Student: The target is a DUF370 domain-containing protein from Christensenella. Its sequence, possibly just one domain, is: MILHLGGDYFVKTKEILVILDYEEAARNKDTSLFLKGLETTALSGEPRAVVVTEEYGTKKAYLSPISPRTLLRRSNGDGDAFLRQDPQG

The starting binder is: SKIWRIIVFLPSKYEEEANSSAVEITLESDGSTARIEPPPNGVSLEIESPKLYQYFIKKLEKIFEAAEKMSAEEFFNYLISIVKEFEKEQ

Here is the predicted structure of the unmutated complex.
Amino acid sequence: MILHLGGDYFVKTKEILVILDYEEAARNKDTSLFLKGLETTALSGEPRAVVVTEEYGTKKAYLSPISPRTLLRRSNGDGDAFLRQDPQG
Amino acid sequence: SKIWRIIVFLPSKYEEEANSSAVEITLESDGSTARIEPPPNGVSLEIESPKLYQYFIKKLEKIFEAAEKMSAEEFFNYLISIVKEFEKEQ
């Protein structure tokens, strides 16, 4: 199953470890240290979520403009994320 | 009041839906709440205490290891136990 993170970025849902709120991750010292060691990709737009994956044994972070709540809803297999958009939050 | 959210994903393990209900824990130390929502795609933690949030963040690697070896029901209960462990350390 594929999850759309925004723009041209997609990840395999099975490779996702955790999704965090971006503002809280940026302000929290322990979260920042955890993320500092990861290869990080910042997507276009104001980041709302940090999506951490493990891809072929390597942890990576994606800064997504899509909220953690929306990403979770899409990941539930509800019509694949990029094919079905819910315009109401 | 502010809610910190952590969503831990275990999609392959949760293809079999867990039969757990959401749990809400009121912390004795400060009266804040922690809410743990069960699958299907992952466990959602909604935390009002910044100290409890930091405690979970510090344990993320252990949480990932537990997620690999525990059943969905065991993992859900493991997360509850982390909240209780935090409270004993306060």

What is the site like?

Tutor: It centers on a greasy target strand, L17 to D21, flanked by helices. The binder's first strand pairs with it through the backbones of I7 and F9, while its first helix covers target L17, V18, L20 and F34. All structures and outcomes here are computed predictions, so real binding may differ.

Student: What is the effect of N41I with L60R on binding?

Tutor: Strongly negative, by prediction. Binder loop residue N41 hydrogen-bonds to target S75 and N76, and L60, in the first helix, rests against target F34. The mutant cannot be placed reliably. Either lost hydrogen bonds or a charge beside an aromatic ring could be responsible. The start remains the working design.

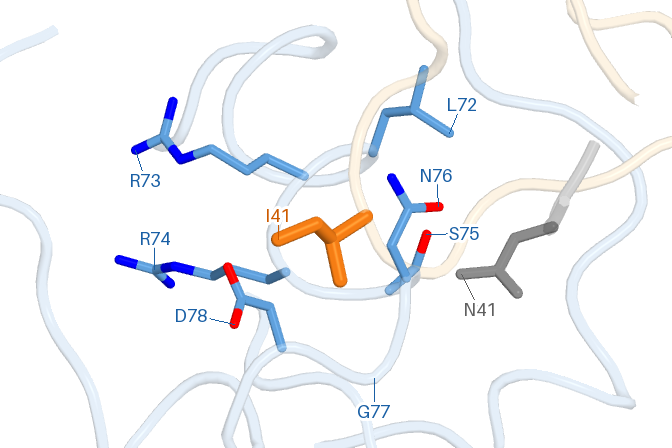
N41I, laid onto the earlier pose near target L72 to D78, with the old side chain gray, the new one orange and target residues blue. In every panel, a dashed line is a polar contact in that particular model; the description keeps to bonds found in a majority of the models.

Student: Can you tell me whether F64L improves affinity?

Tutor: Yes, predicted affinity improves. In the binder's first helix, phenylalanine touches target L17, V18, F34 and K59, while leucine touches only L17 and V18. The smaller hydrophobic side chain may fit the target strand more comfortably despite reaching less far. F64L joins the working design.

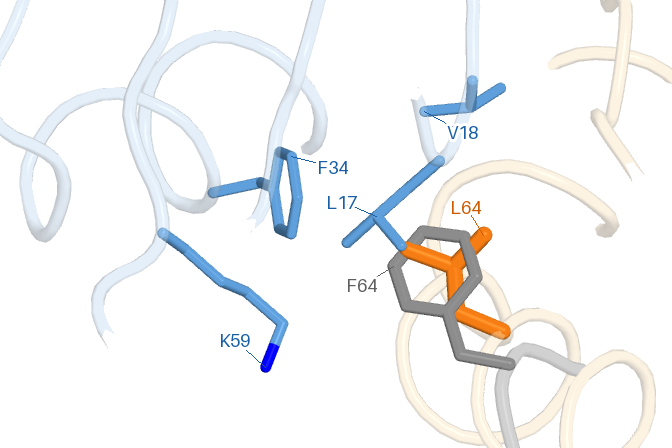
F64L with target L17, V18, F34 and K59.

Student: Suppose N41Q and I57R are introduced. What happens to binding?

Tutor: It is expected to weaken sharply, and no dependable pose emerges. Glutamine lengthens the side chain that hydrogen-bonds to target S75 and N76. Arginine adds charge where I57, in the binder's first helix, meets target L20, D30 and T31. Either could disturb the fit, and neither is kept.

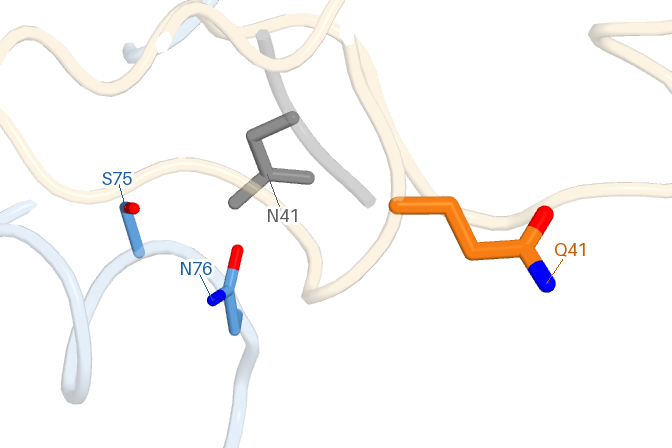
N41Q, laid onto the earlier pose beside target S75 and N76.

Student: Could I6R with Q54M weaken the interaction?

Tutor: Yes, the predicted loss is large. In the binder's first strand, I6 lies against target L20; arginine instead makes a backbone hydrogen bond to target D21 and nears the positive target R69. In the helix, Q54 grazes target N28 and D30, while methionine settles against D30. The binder shifts, and its I7 loses backbone pairing with target I19. Repulsion and disturbed pairing are plausible causes, though the mutations' effects cannot be separated. Both are dropped.

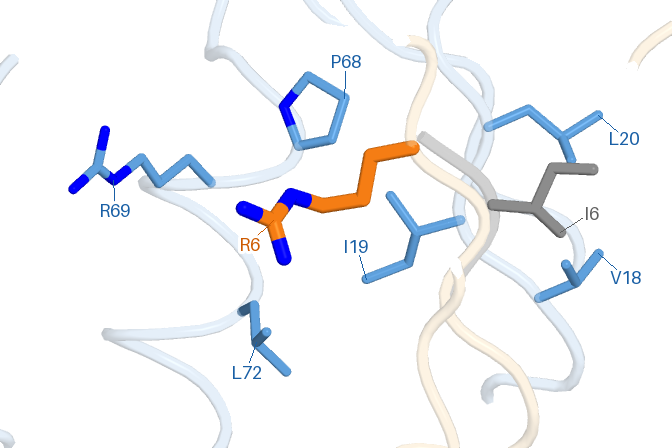
I6R with target V18, I19, L20, P68, R69 and L72.

Student: In brief, what does L64D do to binding?

Tutor: The predicted effect is very negative. Leucine covers target L17 and V18, whereas the aspartate design has no trustworthy placement. Burying a carboxylate there probably strips away its water without offering a partner. Leucine stays.

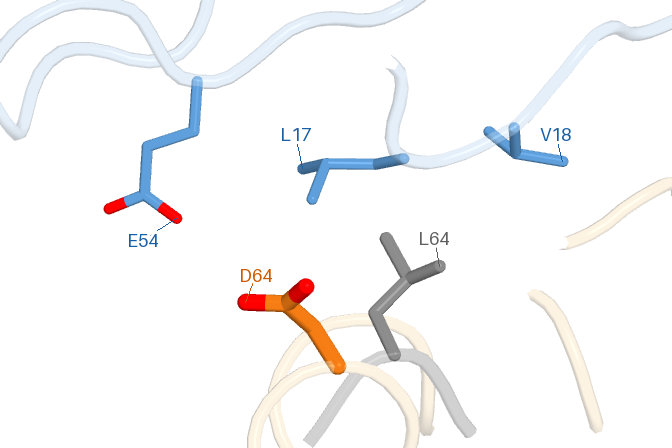
L64D with target L17, V18 and E54.

Student: Does W4Y improve affinity?

Tutor: Yes, computed affinity improves greatly. Both rings, on the binder's first strand, lean against target E24. Elsewhere, binder Y53 and Q54 gain hydrogen bonds to the backbones of target D21 and E24, respectively, while binder I57 eases off target T31. Perhaps the smaller ring lets the helix seat better. W4Y is carried forward.

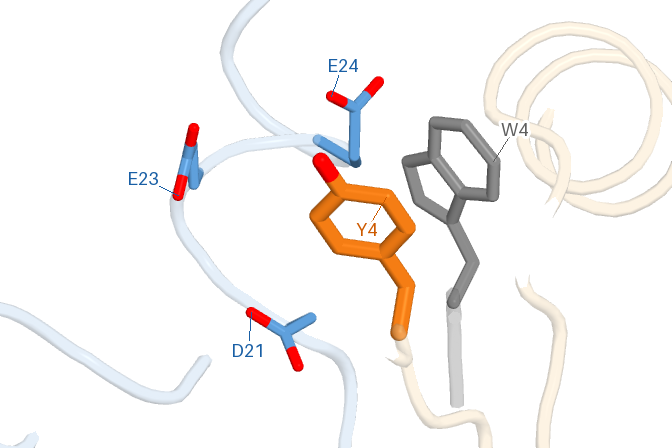
W4Y with target D21, E23 and E24.

Student: If P39I and I57L go in together, how does binding respond?

Tutor: It is predicted to improve. In the binder's third strand, P39 has no lasting target contact, and isoleucine only brushes target L72. In the helix, I57 now just skims target L20, A25 and T31, whereas leucine nestles against L20, E24 and N28 and hydrogen-bonds to T31 through its backbone. Binder Q54 also reaches target R27. This suggests leucine's shape suits the spot, but its contribution is not isolated. Both enter the working design.

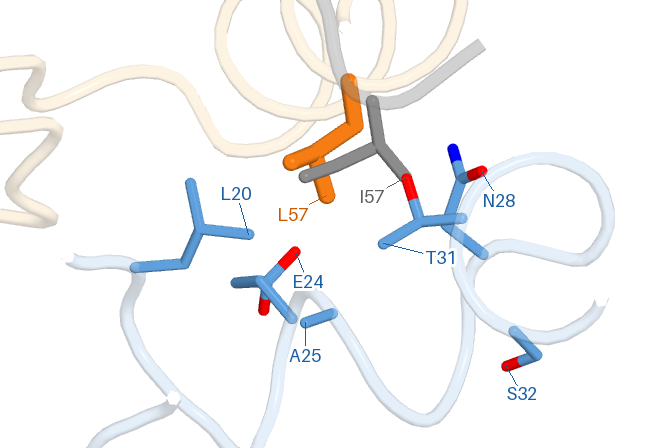
I57L with target L20, E24, A25, N28, T31 and S32.

Student: Might P11A with L64P weaken the interaction?

Tutor: Yes, modelled binding weakens. At binder loop position 11, alanine touches target K14 as proline does. At 64, proline retains target L17 but loses V18 and F34, and it may distort the helix because it lacks a backbone amide hydrogen. That makes L64P the likelier cause, though unproven. Neither is kept.

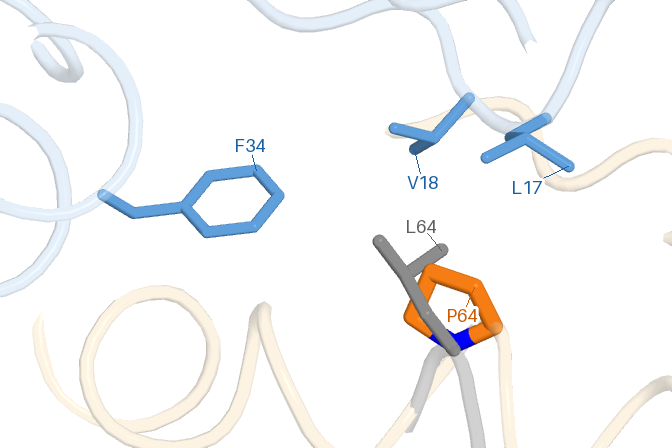
L64P with target L17, V18 and F34.

Student: What is the effect of Y4F?

Tutor: Neutral, by prediction. Phenylalanine keeps the contact with target E24 and adds D21, while binder Q54 leaves target R27. The hydroxyl seems dispensable, consistent with ring size mattering here. The working design retains tyrosine.

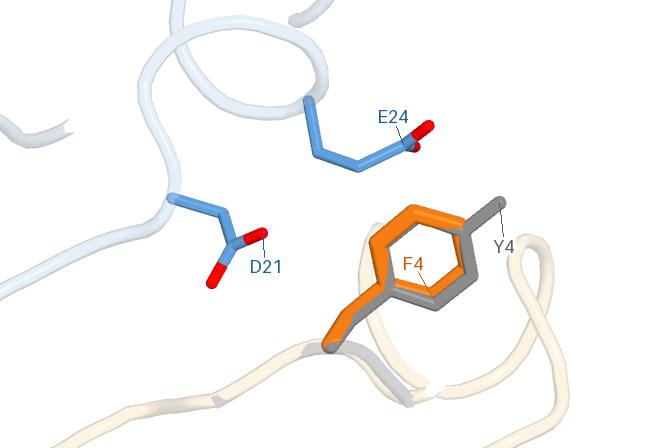
Y4F with target D21 and E24.

Student: Is affinity any higher with I6A?

Tutor: No, predicted affinity is steady. Isoleucine sits against target L20, while alanine hardly reaches I19 and L20. Bulk at this strand position appears optional, so a missing L20 contact alone is unlikely to explain the result for I6R with Q54M. Isoleucine stays.

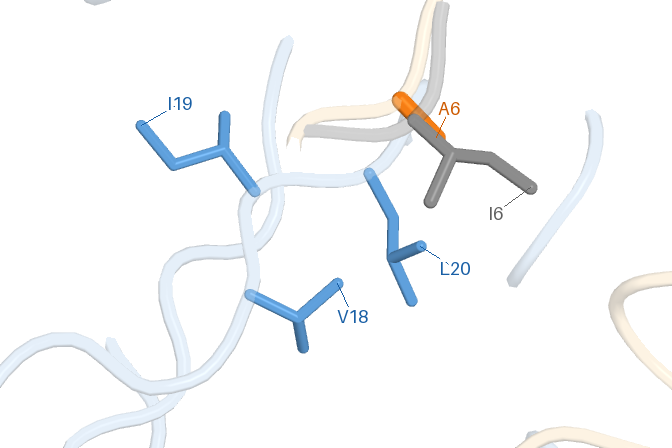
I6A with target V18, I19 and L20.

Student: Suppose the binder carries Q54N. What happens?

Tutor: Little change in binding is expected. The shorter amide still hydrogen-bonds to target E24 and N28, but gives up glutamine's backbone-mediated bonds and its close fit against R27 and N28. Those extras apparently add little. Glutamine remains.

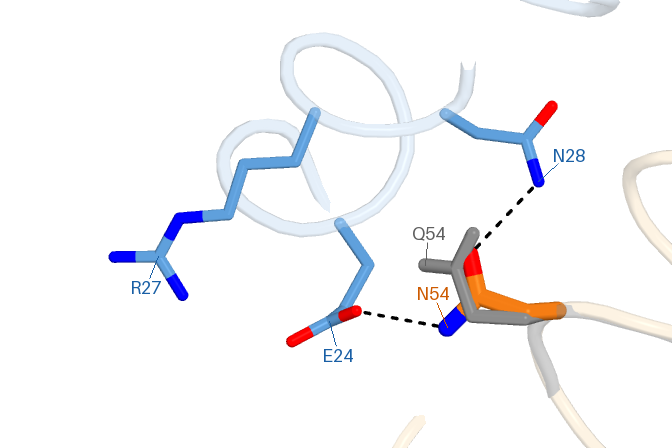
Q54N with target E24, R27 and N28.

Student: Could S32L loosen the interaction?

Tutor: Unlikely; it is predicted to stay similar. Neither serine nor leucine makes a persistent target contact from this spot in the binder's third strand, which probably explains the indifference. The working design is unchanged.

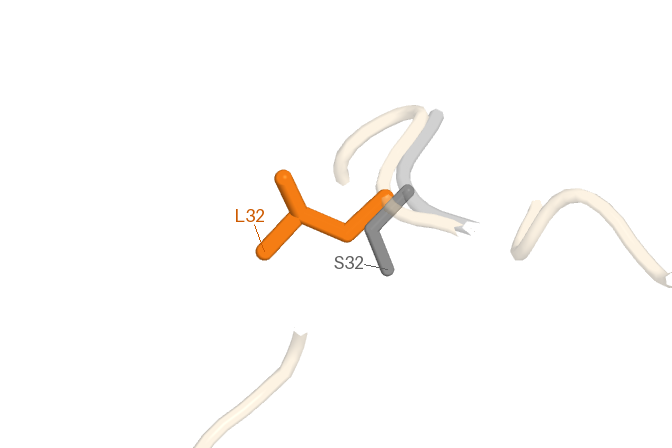
S32L, with no target residue near enough to draw.

Student: How would you sum up the effect of R5Y?

Tutor: Neutral for computed binding. Both residues pair the binder's first strand with the backbone of target D21 and touch target R69. Tyrosine adds target P68 and removes a positive charge beside R69. That looks helpful, so the contacts do not explain the lack of gain. Arginine stays.

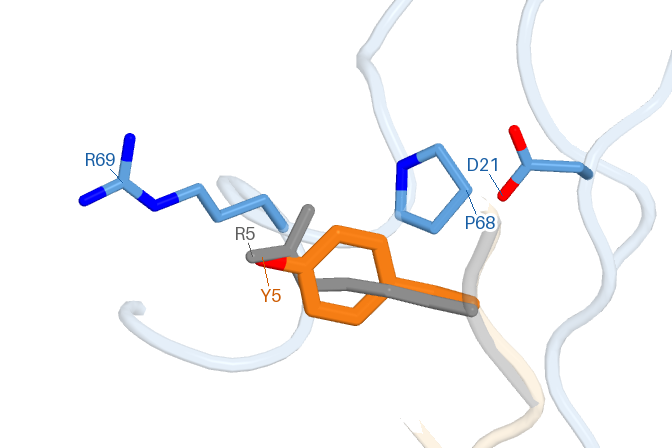
R5Y with target D21, P68 and R69.

Student: Does V8I raise affinity?

Tutor: No, modelled affinity holds level. From the binder's first strand, valine and isoleucine both merely graze target L17 and V18, so the extra carbon seems to cover little. It is not adopted.

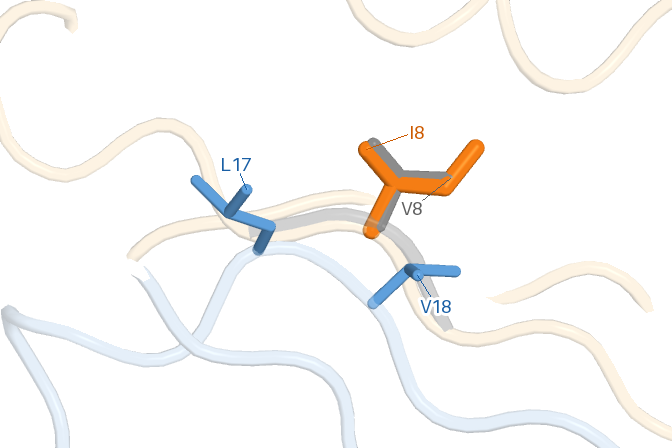
V8I with target L17 and V18.

Student: And what happens to binding with V8F?

Tutor: Hardly any change is predicted. The ring makes fuller contact with target V18 than valine does, but binder F9 loses target T13, and binder E68 approaches the similarly charged target E54. These effects may cancel. Valine remains.

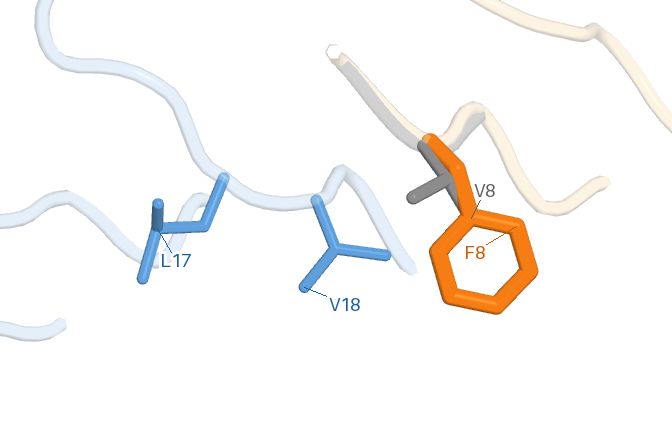
V8F with target L17 and V18.

Student: Could L60I weaken the interaction?

Tutor: Probably not; expected binding is about the same. Leucine spans target V18, L20 and F34, while isoleucine keeps only F34. A hydrophobic side chain against that ring may be enough. Leucine stays.

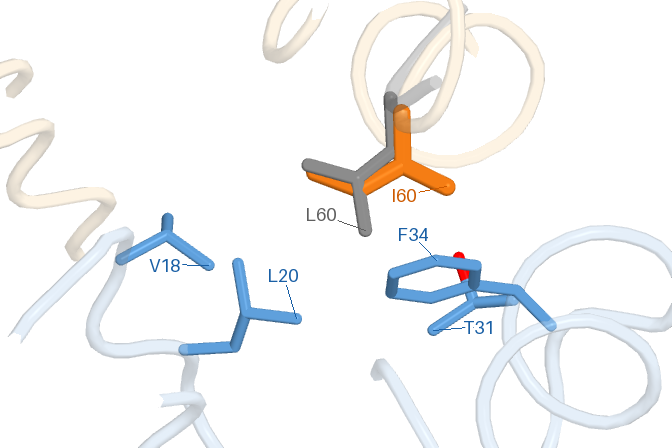
L60I with target V18, L20, T31 and F34.

Student: Which design is best overall?

Tutor: The one carrying W4Y, P39I, I57L and F64L, which is predicted to bind far better than the start, with a confidently modelled interface. Its sequence is: SKIYRIIVFLPSKYEEEANSSAVEITLESDGSTARIEPIPNGVSLEIESPKLYQYFLKKLEKILEAAEKMSAEEFFNYLISIVKEFEKEQ

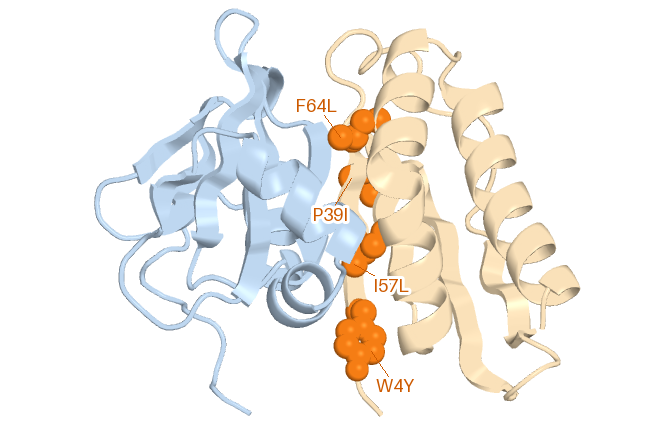
The final complex, with the target pale blue, the binder pale orange and side chains that differ from the start as orange spheres.

Student: What does this target want from a binder?

Tutor: The predictions favor a strand that pairs with target D21, I19 and L17 through the backbones of binder positions 5, 7 and 9. Hydrophobic I7 and F9 also cover target I19 and the neighboring helices, though no alternatives are compared there. At binder position 4, tyrosine or phenylalanine suits target E24 better than tryptophan.

Along the binder's helix, they favor medium-sized aliphatic side chains at 57, 60 and 64, covering target L17, V18, L20 and F34. Leucine serves at each, and isoleucine also does at 60. Binder Y53 and an amide at 54 supply hydrogen bonds around target D21, E24 and N28. Positions 5, 6, 8 and 32 of the binder tolerate some variation without gain.

The main thing to avoid is charge against the target's hydrophobic patch. Aspartate at binder position 64 is the clearest case. Arginine at 6, 57 or 60 and proline at 64 also look unfavorable, though each appears only alongside another mutation.